Substitutions in an antibody Fv against an Enterocloster HPr phosphocarrier

The starting design was an antibody Fv with its heavy and light chain loops set against a mostly loop-built face of the target, an HPr family phosphocarrier from Enterocloster. All structures and outcomes here were computed, and none was tested by experiment.

Target sequence: MQVVSARVTEPVGFHARPAAVAVTQAGRFKCSVELRYKDRTADMKSIIQIMKMGIPWDAQIEICCAGEDEKEAAEVIGRTMREKGLIE

Starting design: VH: QVQLQQPGAELVKPGASVKLSCKASGYTFTDAAIHWVKQRPGRGLEWIGRINADTGYTKYNEKFKSKATLTVDKPSSTAYMQLSSLTSEDSAVYYCARTILIGEFMFDYWGQGTTVTVSS VL: QAVVTQESALTTSPGETVTLTCRSSTGAVTDDNYANWVQEKPDHLFTGLIGGTSNRVPGVPARFSGSLIGNKAALTITGAQTEDEAIYFCALFINNLLVFGGGTKLTVL

Co-folded model of the target and the binder:
């Protein structure tokens, strides 16, 4: 299992367009991609689950990748979301 | 009714510190960030920084990093800004303003401002 | 350091449409800058009008609208009223920081 620890830098949180970007990046990989915030978890490939989490600006999150391509998923998802300004 | 309550004025001496308050009411304090903004005559508005009222996480304008310290007290629903090592350049009106942490990013409510006067 | 630029002053008449603009020194203004518009009236009375480029703060009159025009954020007042005489500031979210413009003094005569 590979884990990306990050802080949300989008001022709307993971809502609307930022949530869609996150889903798109997670969907590139075969492994499971789990988004963790406080004591809640969501499938990062599901926009409905991400939006239901209510992840706010400045939130501390974890992105957990588990499966065949977990290393590449964690590296690419983490880098891409930082480049797009969603996390730091 | 959402309100951000600030004292009207503070008179302070050069070199001292002052702690400005922003008391929130009419909403769940931990749902928002509190921003602090400086206004001097003819110089527009300068964003000082923000604090997440739930976590206490802060982000500062680099210009103010060594001048301002932002804190919150959740039980009293109050945000604070301490200004240190005051000079005449710190004489200004200081506002607090709210943004909600989830959803649309907007400054929806502002305090009335505290006028800080630094004089010897 | 990013600079946000607004018109210094504009004059309009009651019933006319006026557009205020907001430019960034770092490039084109987009929805990712979450443009905000704030009104200052006498005695330091600040009121939020628009956030996220085009979303009205609840309770703000429908004559205020926000948009992107060319490479700038814009505030349009459709059918200006005398009480709209004020200073209007924009703020842009740039590189995880907020940057205010210098403000536009709107005169309604």
């Amino acid at each position: 299992m590979q884990v990306v620890s990050a802080r949300v830098t989008e001022p709307v949180g993971f809502h609307a367009r930022p949530a869609a970007v996150a889903v798109t990046q997670a969907g590139r990989f075969k492994c499971s991609v789990e988004l963790r915030y406080k004591d809640r978890t969501a499938d990062m490939k599901s926009i409905i689950q991400i939006m239901k989490m209510g992840i706010p600006w400045d939130a501390q999150i974890e992105i957990c990748c588990a499966g065949e391509d977990e290393k590449e998923a964690a590296e690419v998802i983490g880098r891409t979301m930082r480049e797009k300004g969603l996390i730091e | 009714q959402v309100q951000l309550q600030q004292p009207g004025a503070e008179l302070v001496k050069p070199g001292a510190s002052v702690k400005l308050s922003c008391k929130a009411s009419g909403y769940t304090f931990t749902d928002a960030a509190i921003h602090w903004v400086k206004q001097r005559p003819g110089r527009g508005l300068e964003w000082i920084g923000r604090i997440n009222a739930d976590t206490g996480y802060t982000k500062y304008n680099e210009k103010f990093k060594s001048k301002a310290t932002l804190t919150v007290d959740k039980p009293s629903s109050t945000a604070y800004m301490q200004l240190s090592s005051l000079t005449s350049e710190d004489s200004a009106v200081y506002y607090c303003a709210r943004t909600i942490l989830i959803g649309e990013f907007m400054f929806d409510y502002w305090g009335q401002g505290t006028t800080v006067t630094v004089s010897s | 350091q990013a600079v946000v630029t607004q018109e210094s002053a504009l004059t309009t008449s009651p019933g006319e449409t006026v557009t205020l603009t907001c430019r960034s020194s770092t490039g084109a203004v987009t929805d990712d800058n979450y443009a905000n518009w704030v009104q200052e009236k006498p005695d330091h009375l600040f009121t939020g009008l628009i956030g996220g480029t085009s979303n009205r703060v609840p309770g703000v009159p429908a004559r205020f609208s926000g948009s992107l025009i060319g490479n700038k954020a814009a505030l349009t007042i459709t059918g200006a009223q005398t009480e709209d005489e004020a200073i209007y500031f924009c703020a842009l979210f740039i590189n995880n920081l907020l940057v205010f413009g210098g403000g536009t003094k709107l005169t309604v005569l």

Residues are numbered sequentially along each chain. Binder residues are marked heavy or light, and unmarked contact partners belong to the target.

Heavy H35, R50 and F105 gathered around target W57, whose backbone was hydrogen bonded to heavy N52 and L101. Heavy R50 also formed a salt bridge with D58. On the target's other contact loop, light Y34 covered E10, P11 and V12, light F93 lay against P11, and light D32 reached beyond the loop to pair with R17. Each candidate was built on the template, the leading design at that point, and compared with it.

Relative to the starting template, the candidate with heavy F105I and light D31Q was predicted to bind far worse. Heavy I105 still met P11 and W57, but without an aromatic ring, and the backbone hydrogen bond from heavy G103 to V12 disappeared. Light D31 had only grazed R17, and glutamine made no lasting contact. This pairing could not show which substitution was responsible.

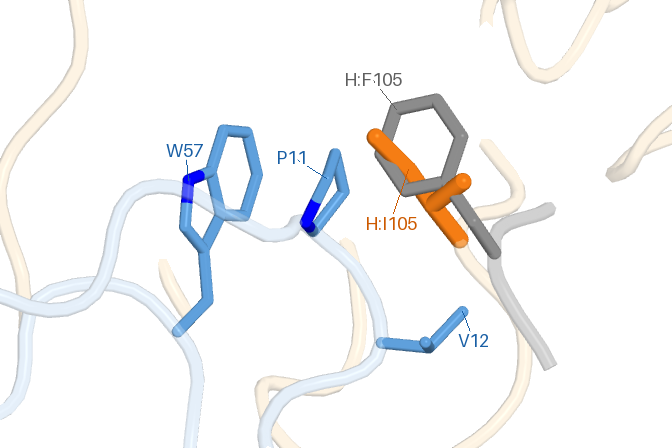
Heavy F105I beside target P11, V12 and W57, with the old side chain gray, the new one orange and the target blue. The close-ups each come from a single predicted structure, whose polar contacts are dashed; some don't hold up in repeat predictions, and the text doesn't count them.

Light F93I modified the binder in CDR-L3, and its predicted affinity held about steady. Isoleucine kept the contact with P11 and also reached W57, suggesting that another hydrophobic side chain could serve here. The heavy G103 bond to V12 was lost, while light N96 gained a hydrogen bond to W57. The template was retained.

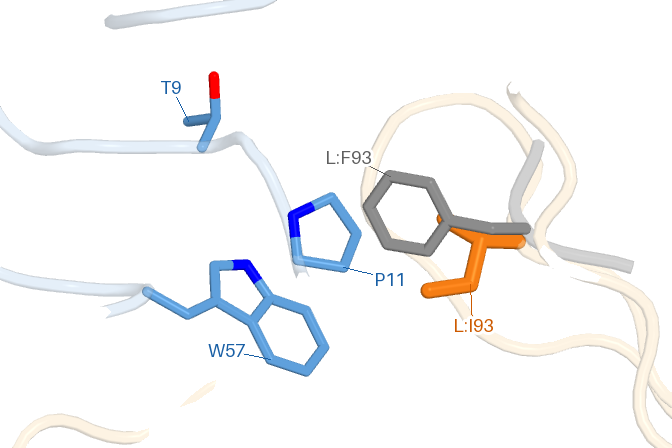
Light F93I with target T9, P11 and W57.

The heavy I102T candidate's modelled grip was looser than the template's. Isoleucine had rested against G54 and P56, whereas threonine touched only P56, and the heavy G103 bond to V12 again dropped out. A smaller, more polar side chain probably covered this stretch of loop less well.

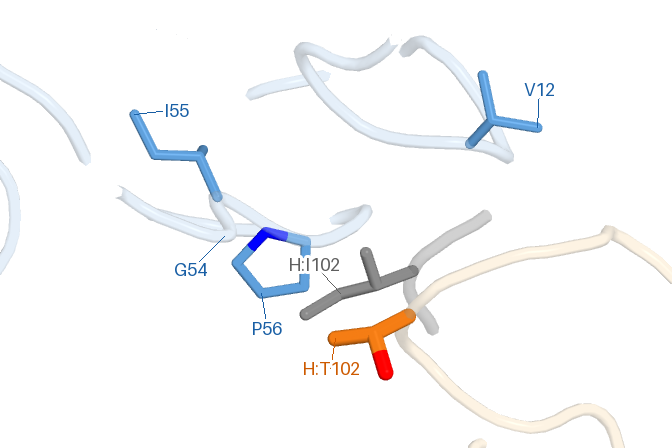
Heavy I102T with target V12, G54, I55 and P56.

With heavy T55V, the predicted hold on the target became tighter. Neither residue at this CDR-H2 position made steady contact with the target. Elsewhere, heavy I102 gained a contact with I55, but heavy Y57 lost its hydrogen bond to E88 and light D32 came near the like-charged E10. These mixed shifts did not clearly explain the gain. The candidate became the template.

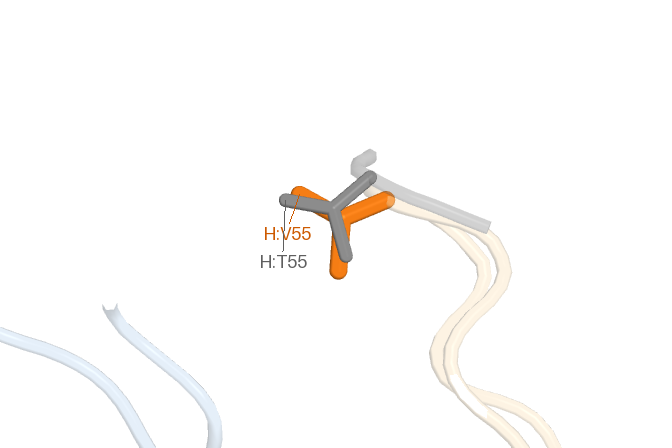
Heavy T55V, with no target residue close enough to draw.

Relative to this template, heavy G103K was expected to bind better. Lysine preserved the backbone hydrogen bond to V12 and laid its side chain against H15. Its long aliphatic stem plausibly supplied contact surface that glycine could not offer. The substitution was carried forward.

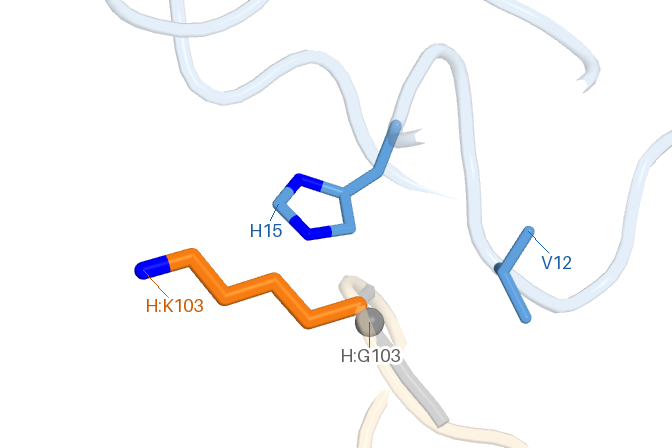
Heavy G103K with target V12 and H15.

Heavy T99S and L101Q were introduced together, and computed affinity fell sharply. Serine lost the threonine's marginal contact with W57. Heavy Q101 still lay against W57 but no longer made the backbone hydrogen bond, and heavy I102 let go of I55. Since glutamine has the same backbone groups as leucine, the missing bond suggested a shifted CDR-H3, though neither substitution could be singled out.

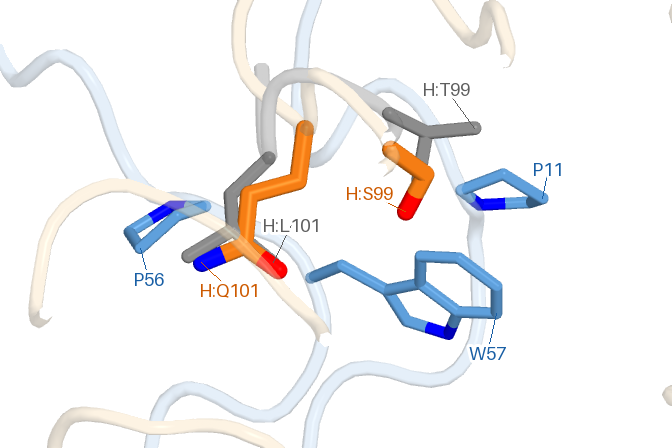
Heavy L101Q and T99S with target P11, P56 and W57.

The candidate carrying light V29I and L98I had a tighter predicted grip than before. Neither position engaged the target steadily, before or after, so the contacts offered no explanation. Altered packing within the Fv was possible, but the credit could not be divided. Both substitutions joined the template.

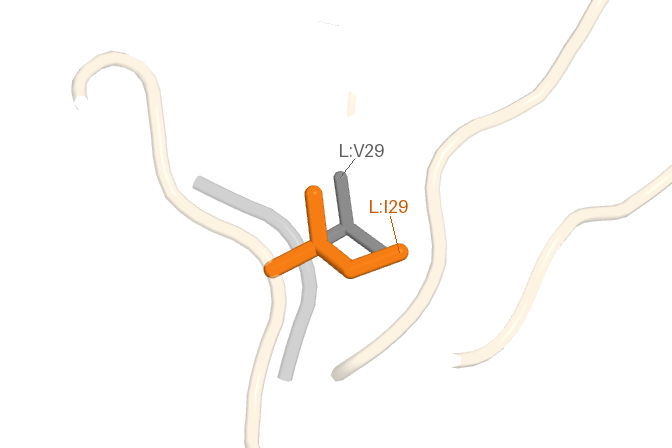
Light V29I, with no target residue close enough to draw.

Light N96S left the modelled hold neither noticeably tighter nor looser. Asparagine had only brushed T9, W57 and E88, so little appeared to be lost when serine fell short of them. Heavy Y57, which had regained its hydrogen bond to E88 in the template, switched to R7, and heavy R50 came near that same positive residue. The template stayed unchanged.

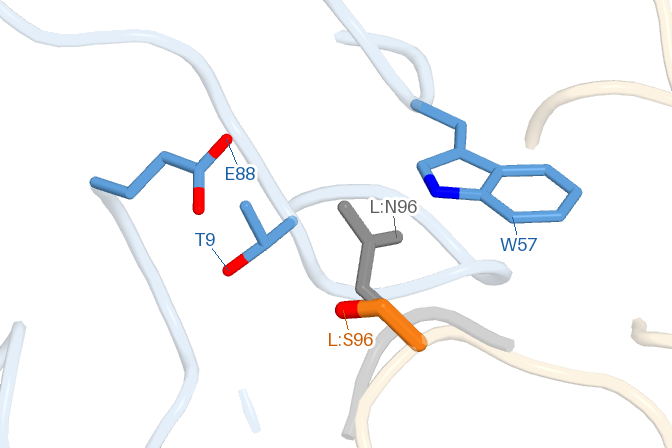
Light N96S with target T9, W57 and E88.

Compared with the template, heavy D54S with light Y34N was predicted to bind far worse. The candidate could not be placed reliably on the target, so its new contacts were unknown. Heavy D54 had made only glancing contact with K38, while light Y34 had hydrogen bonded to E10 and covered E10 through V12. Losing the tyrosine was the likelier cause, but it was not tested alone.

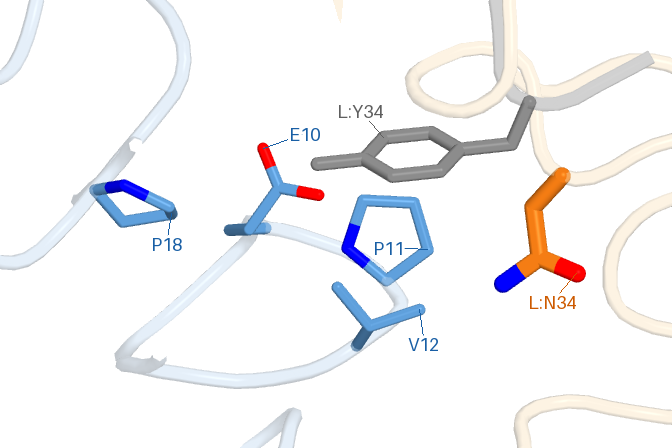
Light Y34N with target E10, P11, V12 and P18.

When heavy K103G was combined with light Y34L, predicted affinity dropped steeply. Glycine kept the backbone bond to V12 but gave up H15. Leucine still met P11 and V12, yet lost both the packing and the hydrogen bond with E10. Tyrosine offers a broad ring and a hydroxyl, and leucine could replace only part of that, although either substitution might have contributed.

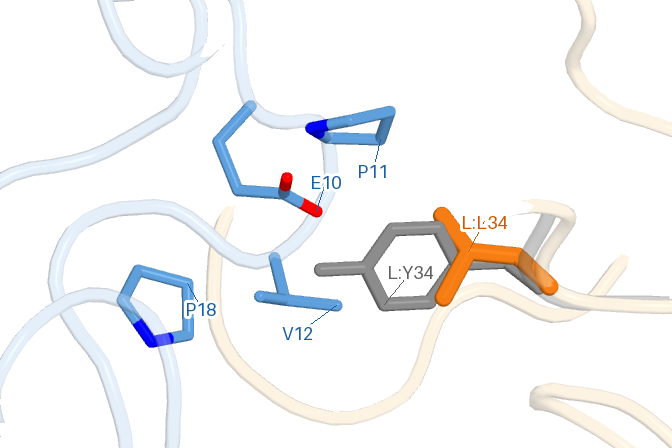
Light Y34L with target E10, P11, V12 and P18.

The heavy R50W candidate's computed grip was much looser, and no dependable binding arrangement emerged. Arginine had done two jobs, lying against W57 and pairing its charge with D58. Tryptophan cannot form that salt bridge, and its rigid bulk may also have crowded W57.

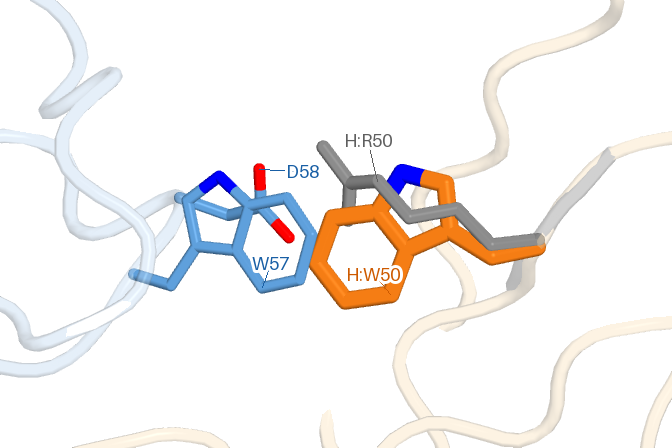
Heavy R50W, overlaid on the earlier design's pose, with target W57 and D58.

Heavy F105I, this time alone, made the predicted hold far looser. Isoleucine still touched P11 and W57, but heavy H35 lost W57, and heavy K103 lost both its bond to V12 and its contact with H15. The phenylalanine ring therefore seemed to support the surrounding interface. Its removal could also have accounted for the first candidate's result.

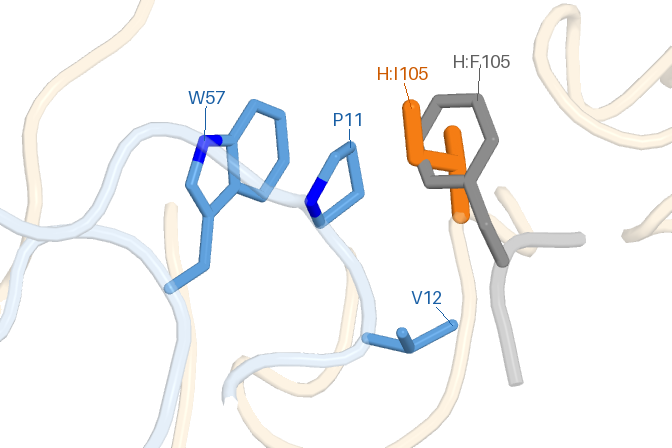
Heavy F105I with target P11, V12 and W57.

Relative to the template, heavy F105W was expected to bind worse. Tryptophan kept both P11 and W57, so the contacts alone did not explain the decline. The penalty was milder than with isoleucine, suggesting that the space favored an aromatic ring, preferably of phenylalanine's size.

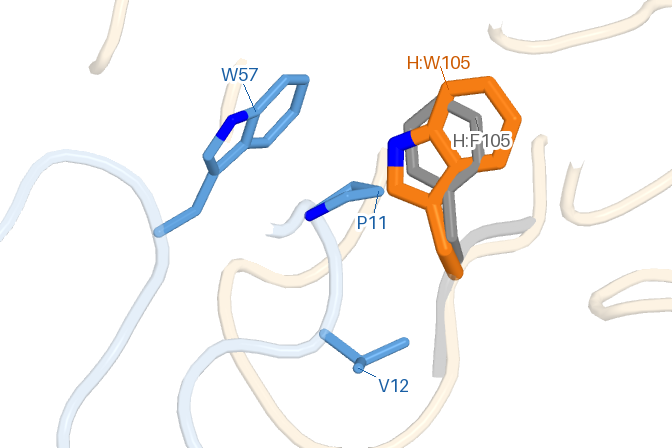
Heavy F105W with target P11, V12 and W57.

Heavy K103G on its own restored the original glycine, and modelled affinity fell. The backbone bond to V12 survived, but the H15 contact vanished, as did the bond from heavy Y57 to E88. This supported the value of the lysine side chain. The decline was smaller than when light Y34L accompanied it, implying that replacing the tyrosine had carried its own cost.

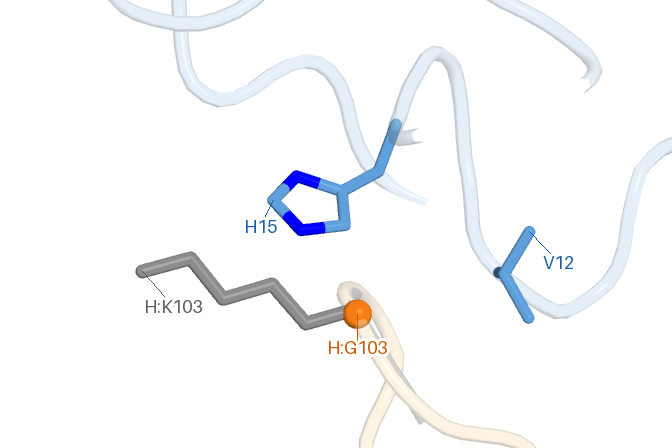
Heavy K103G with target V12 and H15.

The heavy E104R candidate's predicted grip was about as tight as before. Both glutamate and arginine merely skimmed P11 and V12. Even a charge reversal apparently mattered little at a position so lightly engaged, and the template was kept.

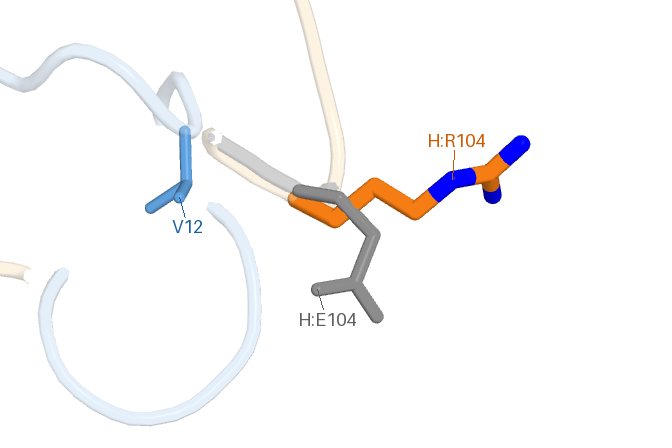
Heavy E104R with target V12.

Light D32E also left the computed hold essentially unchanged. Glutamate maintained the salt bridge with R17, added packing against it and no longer sat close to E10. These seemingly favorable changes brought no clear gain, suggesting that either acid sufficed. The template kept its aspartate.

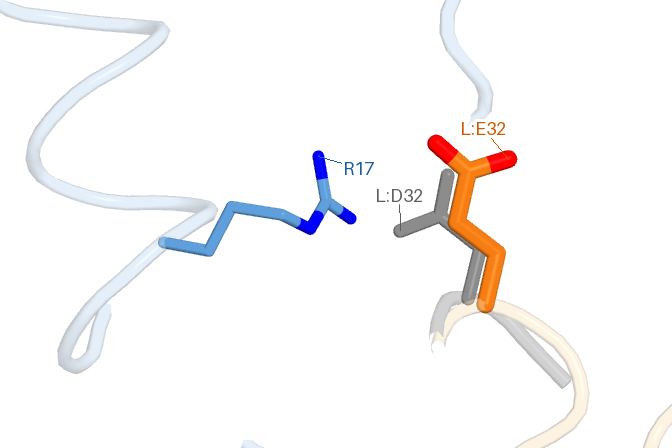
Light D32E with target R17.

Against the template, light F93E was predicted to bind far worse. Glutamate still touched P11, but placed a charge against a nonpolar proline ring. Because isoleucine had been tolerated earlier, the likely problem was the cost of burying a carboxylate, more than the loss of aromaticity.

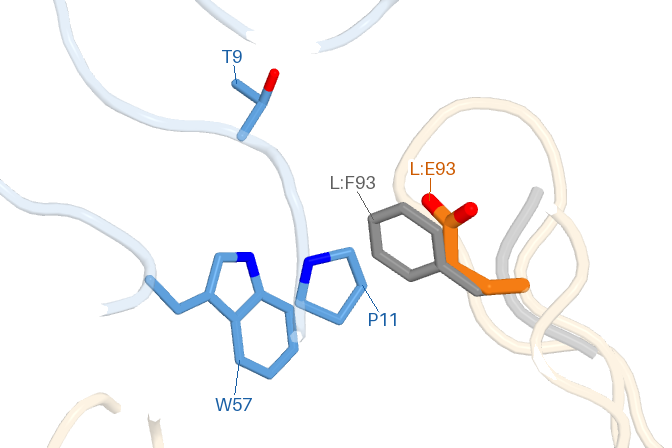
Light F93E with target T9, P11 and W57.

Heavy L101M and I102G altered neighboring CDR-H3 positions, and predicted affinity fell sharply. Methionine stayed against W57 but lost the backbone hydrogen bond. Glycine abandoned G54, I55 and P56 and only grazed P11, V12 and H15, while heavy K103 lost its bond to V12. The loop had probably rearranged, consistent with the earlier cost of shrinking heavy I102, though the two substitutions were not separated.

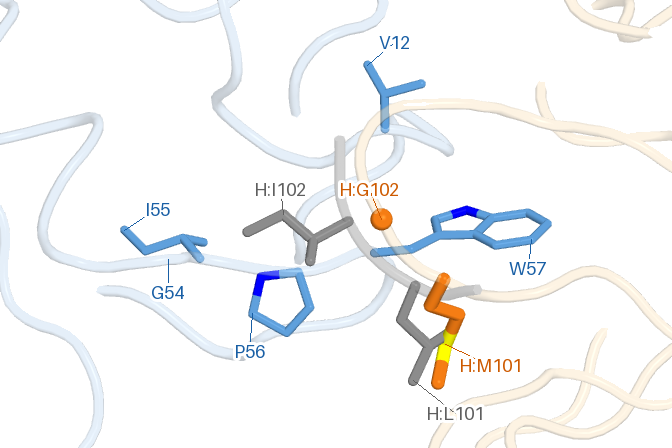
Heavy I102G and L101M with target V12, G54, I55, P56 and W57.

The best design overall carried heavy T55V and G103K with light V29I and L98I. It was predicted to bind far better than the starting design, and its interface was modelled with confidence.

Final design: VH: QVQLQQPGAELVKPGASVKLSCKASGYTFTDAAIHWVKQRPGRGLEWIGRINADVGYTKYNEKFKSKATLTVDKPSSTAYMQLSSLTSEDSAVYYCARTILIKEFMFDYWGQGTTVTVSS VL: QAVVTQESALTTSPGETVTLTCRSSTGAITDDNYANWVQEKPDHLFTGLIGGTSNRVPGVPARFSGSLIGNKAALTITGAQTEDEAIYFCALFINNLIVFGGGTKLTVL

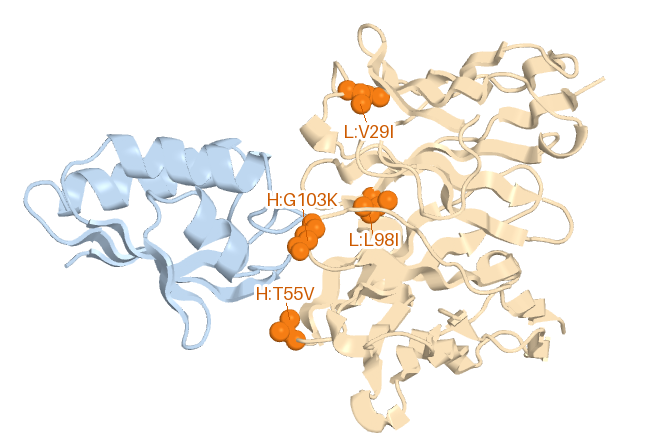
The final complex, with the target pale blue, the binder pale orange and the side chains that differ from the start as orange spheres.

For this target, the predictions favored a binder that enclosed P11 and W57 while hydrogen bonding to the backbone of V12 and W57. Phenylalanine suited heavy 105, and arginine at heavy 50 combined contact with W57 and a salt bridge to D58. In CDR-H3, they favored keeping leucine at heavy 101, isoleucine at heavy 102 against G54 through P56, and lysine at heavy 103 against H15. On the light chain, they favored tyrosine at 34 for E10 through V12 and a hydrophobic residue at 93, with either acid at 32 facing R17.

Heavy 104 and light 96 tolerated the substitutions tried, and the gains from heavy V55 and the light I29 and I98 pair showed that positions outside the contact surface were worth exploring. The changes to avoid, by these predictions, were shrinking heavy 102, replacing heavy R50 or light Y34, altering the ring at heavy 105, putting an acid at light 93, and disturbing CDR-H3 enough to break its backbone bond to W57.